Interviewer: The target is a bacterial acylphosphatase: MVIRRRVVISGLVQGVAFRWYTRSKARELGLLGWVRNLANGRVEATFEGEEQNVYKMIEWCRRGPSHSRVEDLKIYEESPTGEFSDFEIRHTGGTLW

The starting minibinder is: SLAEFLRRLKSPAQFYQLAKVLLETFRRRQADQLTPEDRRQIDRRIAFYSRLASDDQQLDQQLRQAAEAEFARRRFRGVQDMNNFINDLI

Predicted structure:
Amino acid sequence: MVIRRRVVISGLVQGVAFRWYTRSKARELGLLGWVRNLANGRVEATFEGEEQNVYKMIEWCRRGPSHSRVEDLKIYEESPTGEFSDFEIRHTGGTLW
Amino acid sequence: SLAEFLRRLKSPAQFYQLAKVLLETFRRRQADQLTPEDRRQIDRRIAFYSRLASDDQQLDQQLRQAAEAEFARRRFRGVQDMNNFINDLI
């Protein structure tokens, strides 16, 4: 079953290539969507794909890549749209919260 | 330009190399505005990225040229501004 989740990740998550590792892992799991930095120092991502792989991706985000420290992770359920053809890094221009 | 380089980088090690080069350039070009605490923080960040950076000497030379050009046309307001700039890149 295809699902979609949006996550907001807090901690030492910027300046440590978090977005790059996230894209690499998401592509390994066959997931589509995006990851970006937020102006408030957090990272935001959307994962769309096979349900079990989306859950694996979220658990990976809880641990975080090497040299990061994930202190909090919020999960928002969303309906899958099929709009994504790849998993991409969205640079600069994140939402000002 | 720095923007062109960002599009060509393909690994975390290359992004760490960019961050190292930017911090080294900042430390050198804007030394007059750095407190001893600022310098210690910058040196710690340079050490962090240096251990993780790619060892590609050709890339290093290209990144240093792009960094020099960037700093020739702009001045960062301090360490936090530089940190925000780097965090936004990697």

Designer: The structures and binding effects here are model predictions, so experiments might show something different.

Interviewer: The first trial is Ile90Ala. Ile90, the binder's last residue, rests against target Gly15 and makes a backbone-to-backbone hydrogen bond with target Ala17. Is the replacement bad news for binding?

Designer: Yes, very bad news in the prediction, so Ile90 stays. The variant has no reliable placement on the target. Alanine has the same backbone groups, which suggests that isoleucine's branched, hydrophobic side chain helps seat this end of the binder.

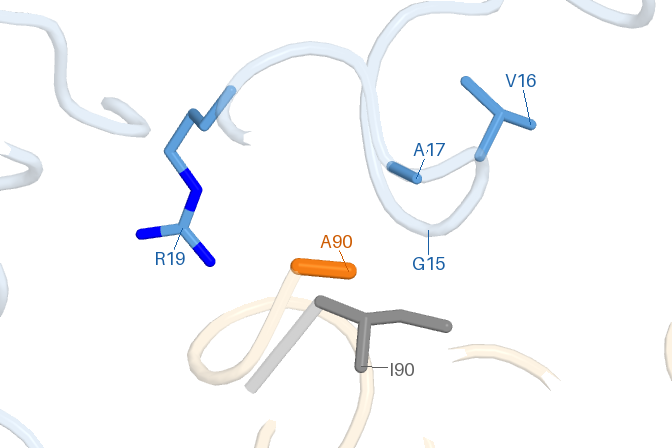
Close-up of Ile90Ala with target Gly15, Val16, Ala17 and Arg19, showing the old side chain in gray, the new one in orange and target residues in blue. Throughout, dashed lines are the polar contacts of just the one model drawn; a bond that most other predictions lack is treated as absent in the text.

Interviewer: Binder Leu89, in helix 5, only grazes target Arg19. Would Leu89Ala be preferred over the working design?

Designer: No, neither is predicted to bind better, and the working design stands. Alanine brushes Arg19 just as lightly, so leucine's extra bulk seems to add little in this arrangement.

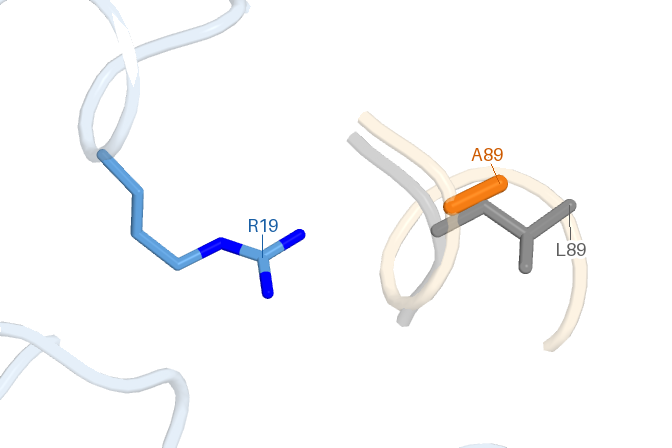
Close-up of Leu89Ala with target Arg19.

Interviewer: If we swap in Ile90Ser, at the residue lying against target Gly15 and Ala17, does the binder hold on any differently?

Designer: Yes, it is predicted to lose much of its hold, so we keep isoleucine. No convincing complex emerges. Serine is small and polar, and its hydroxyl apparently cannot substitute for a larger nonpolar surface.

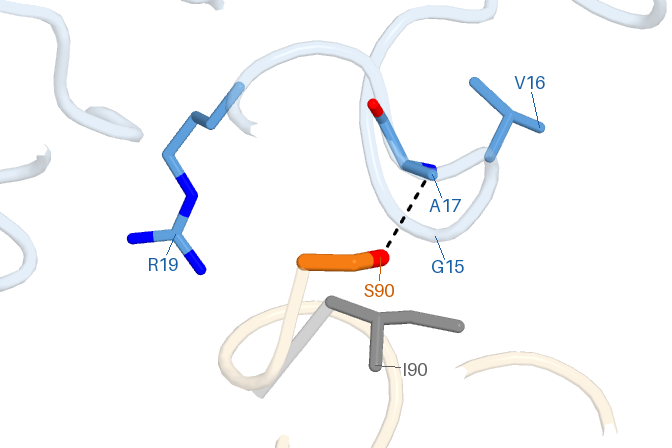
Close-up of Ile90Ser with target Gly15, Val16, Ala17 and Arg19.

Interviewer: Binder Tyr49, in helix 3, hydrogen-bonds to the backbone of target Gly15. Would moving to Tyr49Ala improve our hit?

Designer: No, it is a large predicted setback and is dropped. The binder's position becomes uncertain. Glycine has no side chain to grip, but its backbone offers polar partners. Tyrosine can reach them with its hydroxyl, while alanine has neither the length nor the chemistry.

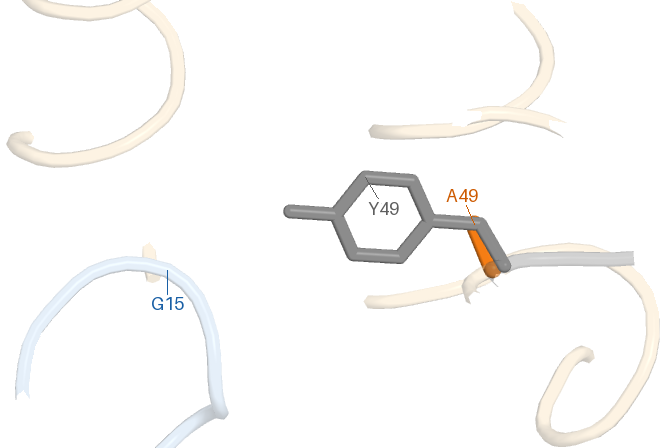
Close-up of Tyr49Ala with target Gly15.

Interviewer: Binder Leu6, in helix 1, has no lasting contact with the target. What does Leu6His do to complex formation?

Designer: Complex formation is predicted to be strongly favoured, and this becomes the working design. His6 makes no lasting contact at this stage either, but the backbone of binder Asn87 gains a hydrogen bond to target Arg19. The effect may be indirect, through the way the helices settle together, though the contacts do not explain its size.

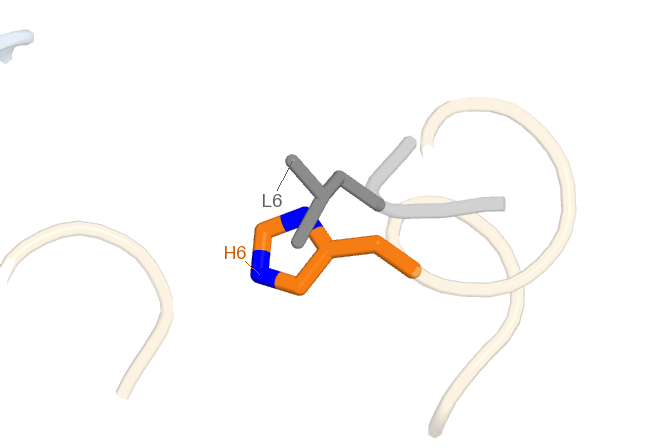
Close-up of Leu6His, with no target residue near enough to be drawn.

Interviewer: With His6 in place, Ile90 still meets target Gly15 and Ala17. Is Ile90Ala an upgrade or a downgrade here?

Designer: A steep predicted downgrade, so it is not kept. Ala90 gives up those partners, and its backbone hydrogen-bonds to target Arg19 instead. Binder Pro12 and Phe15 also lose their packing against target Trp20. Shrinking the terminal side chain seems to let the binder shift, disturbing other parts of the interface.

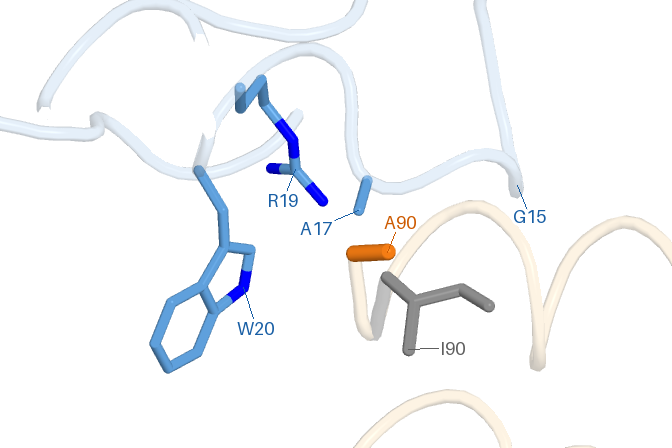
Close-up of Ile90Ala with target Gly15, Ala17, Arg19 and Trp20.

Interviewer: Back to binder Leu89 and its light touch on target Arg19. Is Leu89Asp bad news for binding?

Designer: Yes, predicted binding falls sharply, and leucine remains. No dependable bound structure appears. One might expect aspartate to pair with the arginine, but a nearby opposite charge does not guarantee a salt bridge. Since alanine is tolerated, the likelier problem is the cost of partly burying a carboxylate, or aspartate's poor fit in a helix.

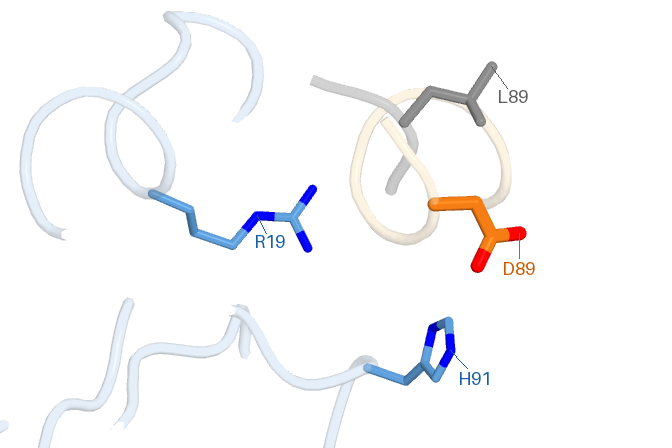
Close-up of Leu89Asp with target Arg19 and His91.

Interviewer: Binder Phe48, in helix 3, leans on target His67. Would Phe48Val be preferred for engaging the target?

Designer: No, the working design is predicted to bind better and is retained. Val48 keeps no consistent contact with the target. Phenylalanine offers a broad aromatic surface to the histidine ring, and valine is probably too short to span the gap.

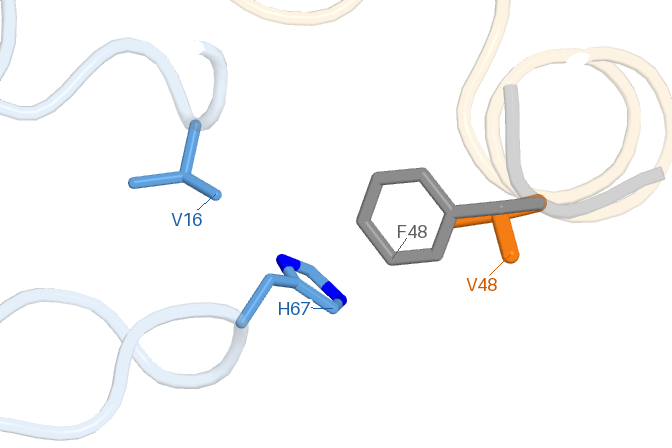
Close-up of Phe48Val with target Val16 and His67.

Interviewer: Tyr49His puts a different polar ring where the binder hydrogen-bonds to the backbone of target Gly15. Does the hold change?

Designer: Yes, the predicted hold is far weaker, so Tyr49 stays. The binder finds no well-defined position. Histidine can form hydrogen bonds, but it is shorter than tyrosine and points its polar atoms differently. Together with the alanine result, this suggests that reach and geometry matter here.

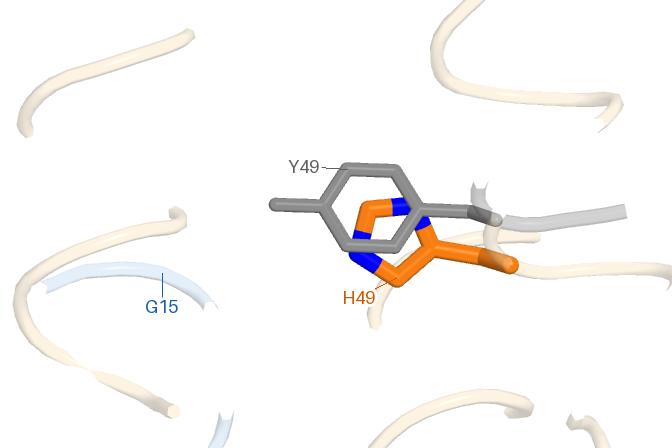
Close-up of Tyr49His with target Gly15.

Interviewer: Binder Phe15, in helix 2, sits against target Trp20. Would switching to Phe15Lys improve our hit?

Designer: No, the prediction is a major setback, and we leave it behind. There is no trustworthy complex to inspect. Lysine may be unwelcome because it brings a positive charge to a stretch of the target that already carries Arg19.

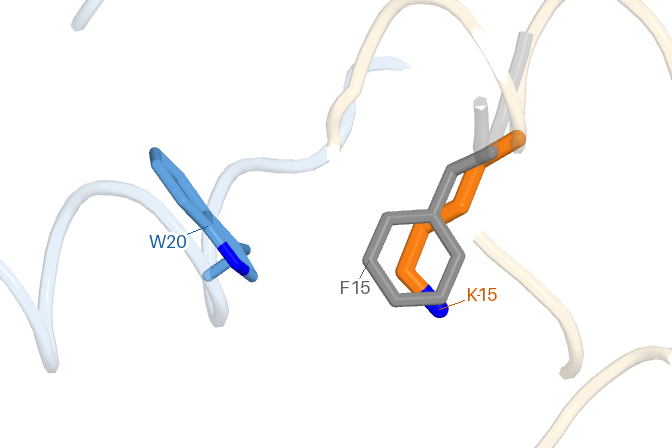
Close-up of Phe15Lys with target Trp20.

Interviewer: Take the same phenylalanine against target Trp20. What is the forecast for complex formation with Phe15Gln?

Designer: It is predicted to be essentially unaffected, so the working design keeps Phe15. Glutamine only skims Trp20, yet little is lost. The aromatic contact therefore looks dispensable, which points to lysine's charge or shape as its problem, more than the missing ring.

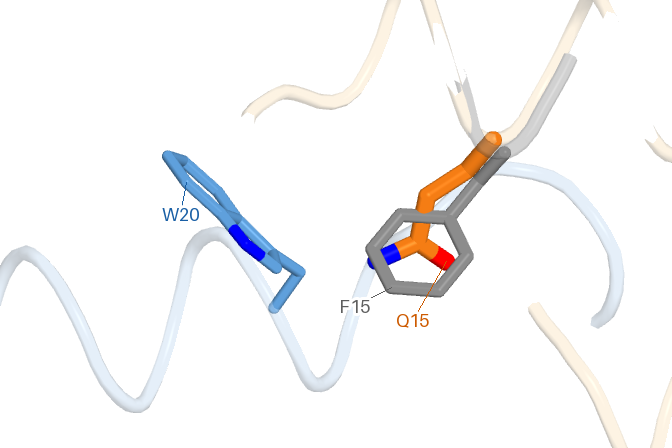
Close-up of Phe15Gln with target Trp20.

Interviewer: Binder Leu52, in helix 3, also presses on target His67. For binding, is Leu52Val an upgrade or a downgrade?

Designer: A predicted upgrade, and Val52 joins His6 in the working design. Valine keeps the contact with His67, and binder Tyr16 now packs against that histidine too. The shorter hydrophobic side chain plausibly leaves room for the tyrosine to close in.

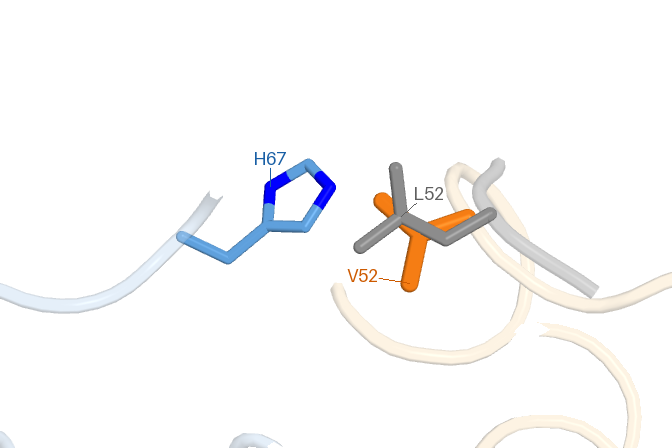
Close-up of Leu52Val with target His67.

Interviewer: In this new working design, Ile90 still packs against target Gly15 and hydrogen-bonds to Ala17. Is Ile90Ala bad news now?

Designer: Yes, the predicted loss is again large, and isoleucine stays. This time alanine preserves both the Gly15 contact and the backbone bond to Ala17, so the pattern of contacts does not account for the drop. A methyl group may touch the same place while burying much less surface.

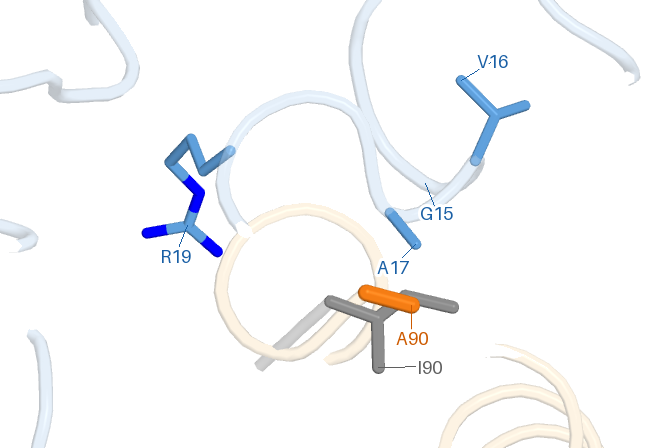
Close-up of Ile90Ala with target Gly15, Val16, Ala17 and Arg19.

Interviewer: Binder Tyr16, in helix 2, hydrogen-bonds to the backbone of the target's Val16 and packs against that residue, Ala17 and His67. Would Tyr16Val be preferred?

Designer: No, the working design is predicted to bind far better, so it stands. The variant cannot be placed with confidence. Tyrosine's ring bridges separate target loops while its hydroxyl engages the backbone. Valine probably can do neither, though this trial cannot tell which loss matters more.

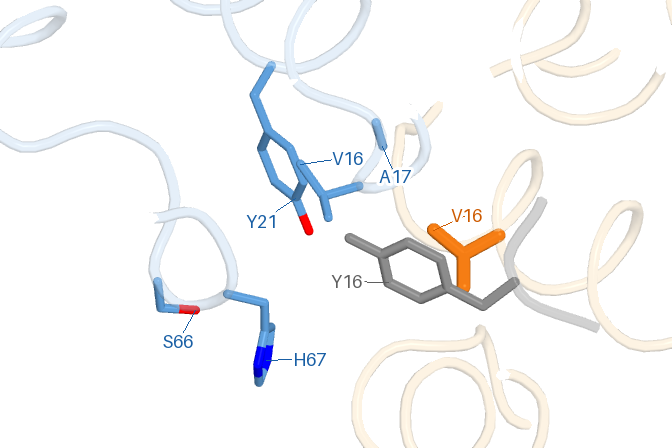
Close-up of Tyr16Val with target Val16, Ala17, Tyr21, Ser66 and His67.

Interviewer: Binder Arg74 lies in a loop, without persistent target contact. With Arg74Ile, does the binder hold on any differently?

Designer: Yes, its predicted hold weakens, so arginine is kept. Isoleucine makes no persistent contact either, leaving no direct explanation at the interface. Perhaps a branched hydrophobic residue suits the binder's own loop less well than a flexible, charged one.

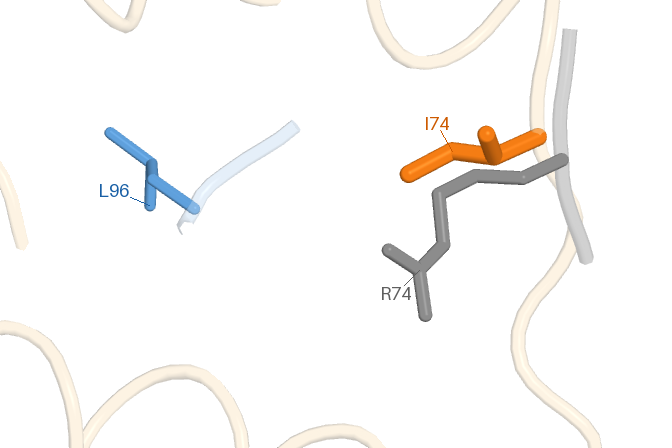
Close-up of Arg74Ile with target Leu96.

Interviewer: In the current working design, binder Leu89 packs against Trp97, the target's last residue. Would adopting Leu89Ala improve our hit?

Designer: Yes, it is a predicted improvement, and Ala89 is carried forward. Alanine still touches Trp97, while binder Leu18 and Leu22 gain contact with that tryptophan and binder Leu2 meets target Leu96. Trimming the side chain seems to let the target's tail settle among the binder's helices. The same replacement made no real difference before His6 and Val52, when this position only grazed Arg19, so its value appears to depend on its surroundings.

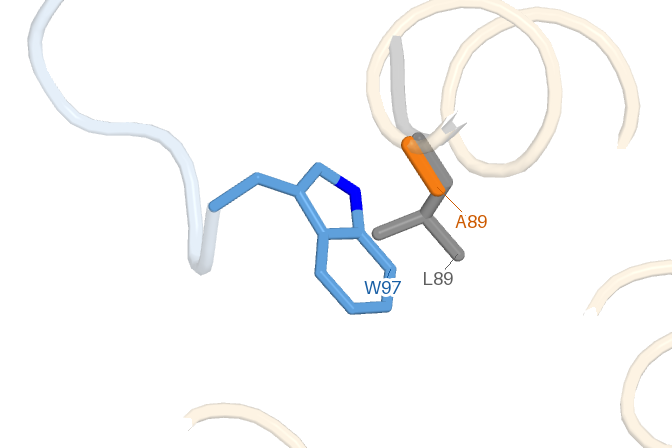
Close-up of Leu89Ala with target Trp97.

Interviewer: Binder Phe85, in helix 5, packs against target Leu96 and Trp97, and its backbone hydrogen-bonds to Trp97. What do you expect of Phe85Leu for complex formation?

Designer: It is predicted to be disfavoured, so Phe85 remains. Leucine keeps the same contacts, and binder Pro12 even gains one with target Ala17. The contacts alone do not explain the decline, but a flat aromatic ring may fill the space beside the tail better.

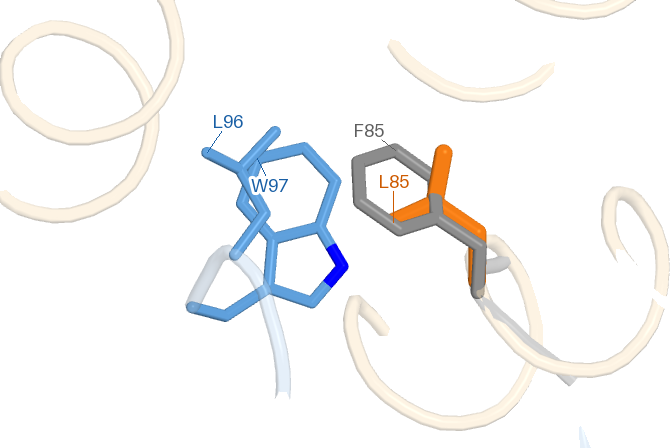
Close-up of Phe85Leu with target Leu96 and Trp97.

Interviewer: Starting from that same Phe85 against target Leu96 and Trp97, is Phe85Asn an upgrade or a downgrade?

Designer: A predicted downgrade, and it is set aside. Asparagine hydrogen-bonds to target Thr95 and to the backbone of Thr95 and Leu96. It keeps the Leu96 packing and the backbone bond to Trp97, but no longer packs on the tryptophan. Elsewhere, binder Arg74 bonds to target Thr95, binder Phe76 meets target Leu96 and binder Pro12 meets target Ala17, while binder Ala3 loses Leu96. The new hydrogen bonds, which must compete with water, apparently do not repay the loss of the ring.

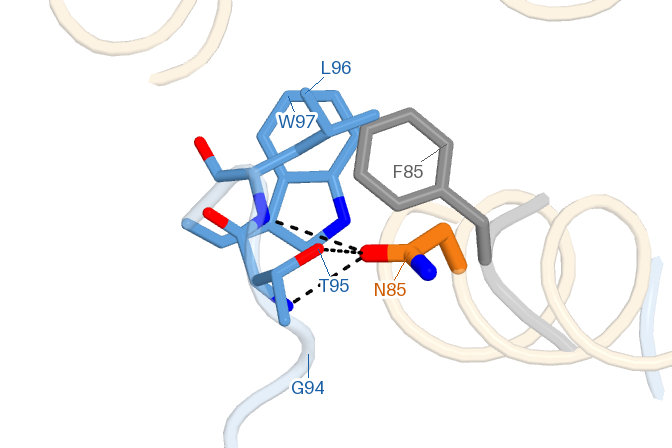
Close-up of Phe85Asn with target Gly94, Thr95, Leu96 and Trp97.

Interviewer: Which design comes out best overall?

Designer: The one carrying Leu6His/Leu52Val/Leu89Ala. It has a confidently modelled interface and is predicted to bind far better than the start. Its sequence is: SLAEFHRRLKSPAQFYQLAKVLLETFRRRQADQLTPEDRRQIDRRIAFYSRVASDDQQLDQQLRQAAEAEFARRRFRGVQDMNNFINDAI

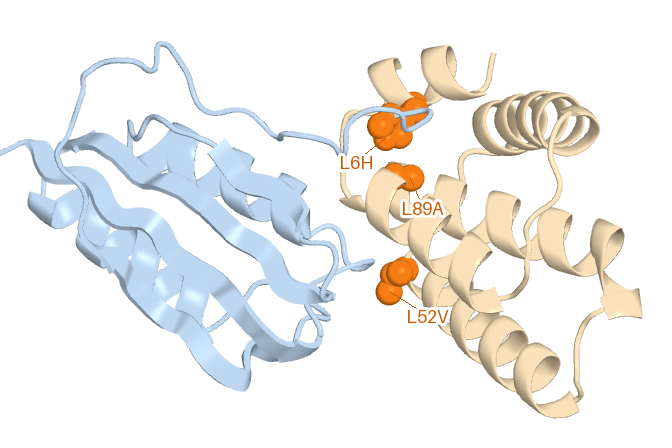
The whole final complex, with the target in pale blue, the binder in pale orange and the side chains that differ from the start as orange spheres.

Interviewer: So what does this target want from a binder?

Designer: The predictions favour close engagement of the target's loop from Gln14 to Ala17. Binder Tyr16 and Tyr49 supply long aromatic side chains that hydrogen-bond to its backbone, and Ile90 supplies hydrophobic bulk. Binder Asn87 and Asp88 add backbone bonds to neighbouring Arg19, although neither is tested by a replacement.

At target His67, the preference is for an aromatic ring at binder position 48 and a compact valine at 52. The target's Leu96 and Trp97 favour a largely nonpolar cradle, with phenylalanine at binder position 85, a small alanine at 89, and Leu2, Leu18 and Leu22 around them. Binder His6 also touches Trp97 in the final complex. Beside target Trp20, binder position 15 accepts either phenylalanine or neutral glutamine.

The predictions argue against shrinking binder residues 16, 48, 49, 85 or 90, and against lysine at 15, aspartate at 89 or isoleucine at 74. They also discourage trading aromatic packing on the target's tail for extra hydrogen bonds.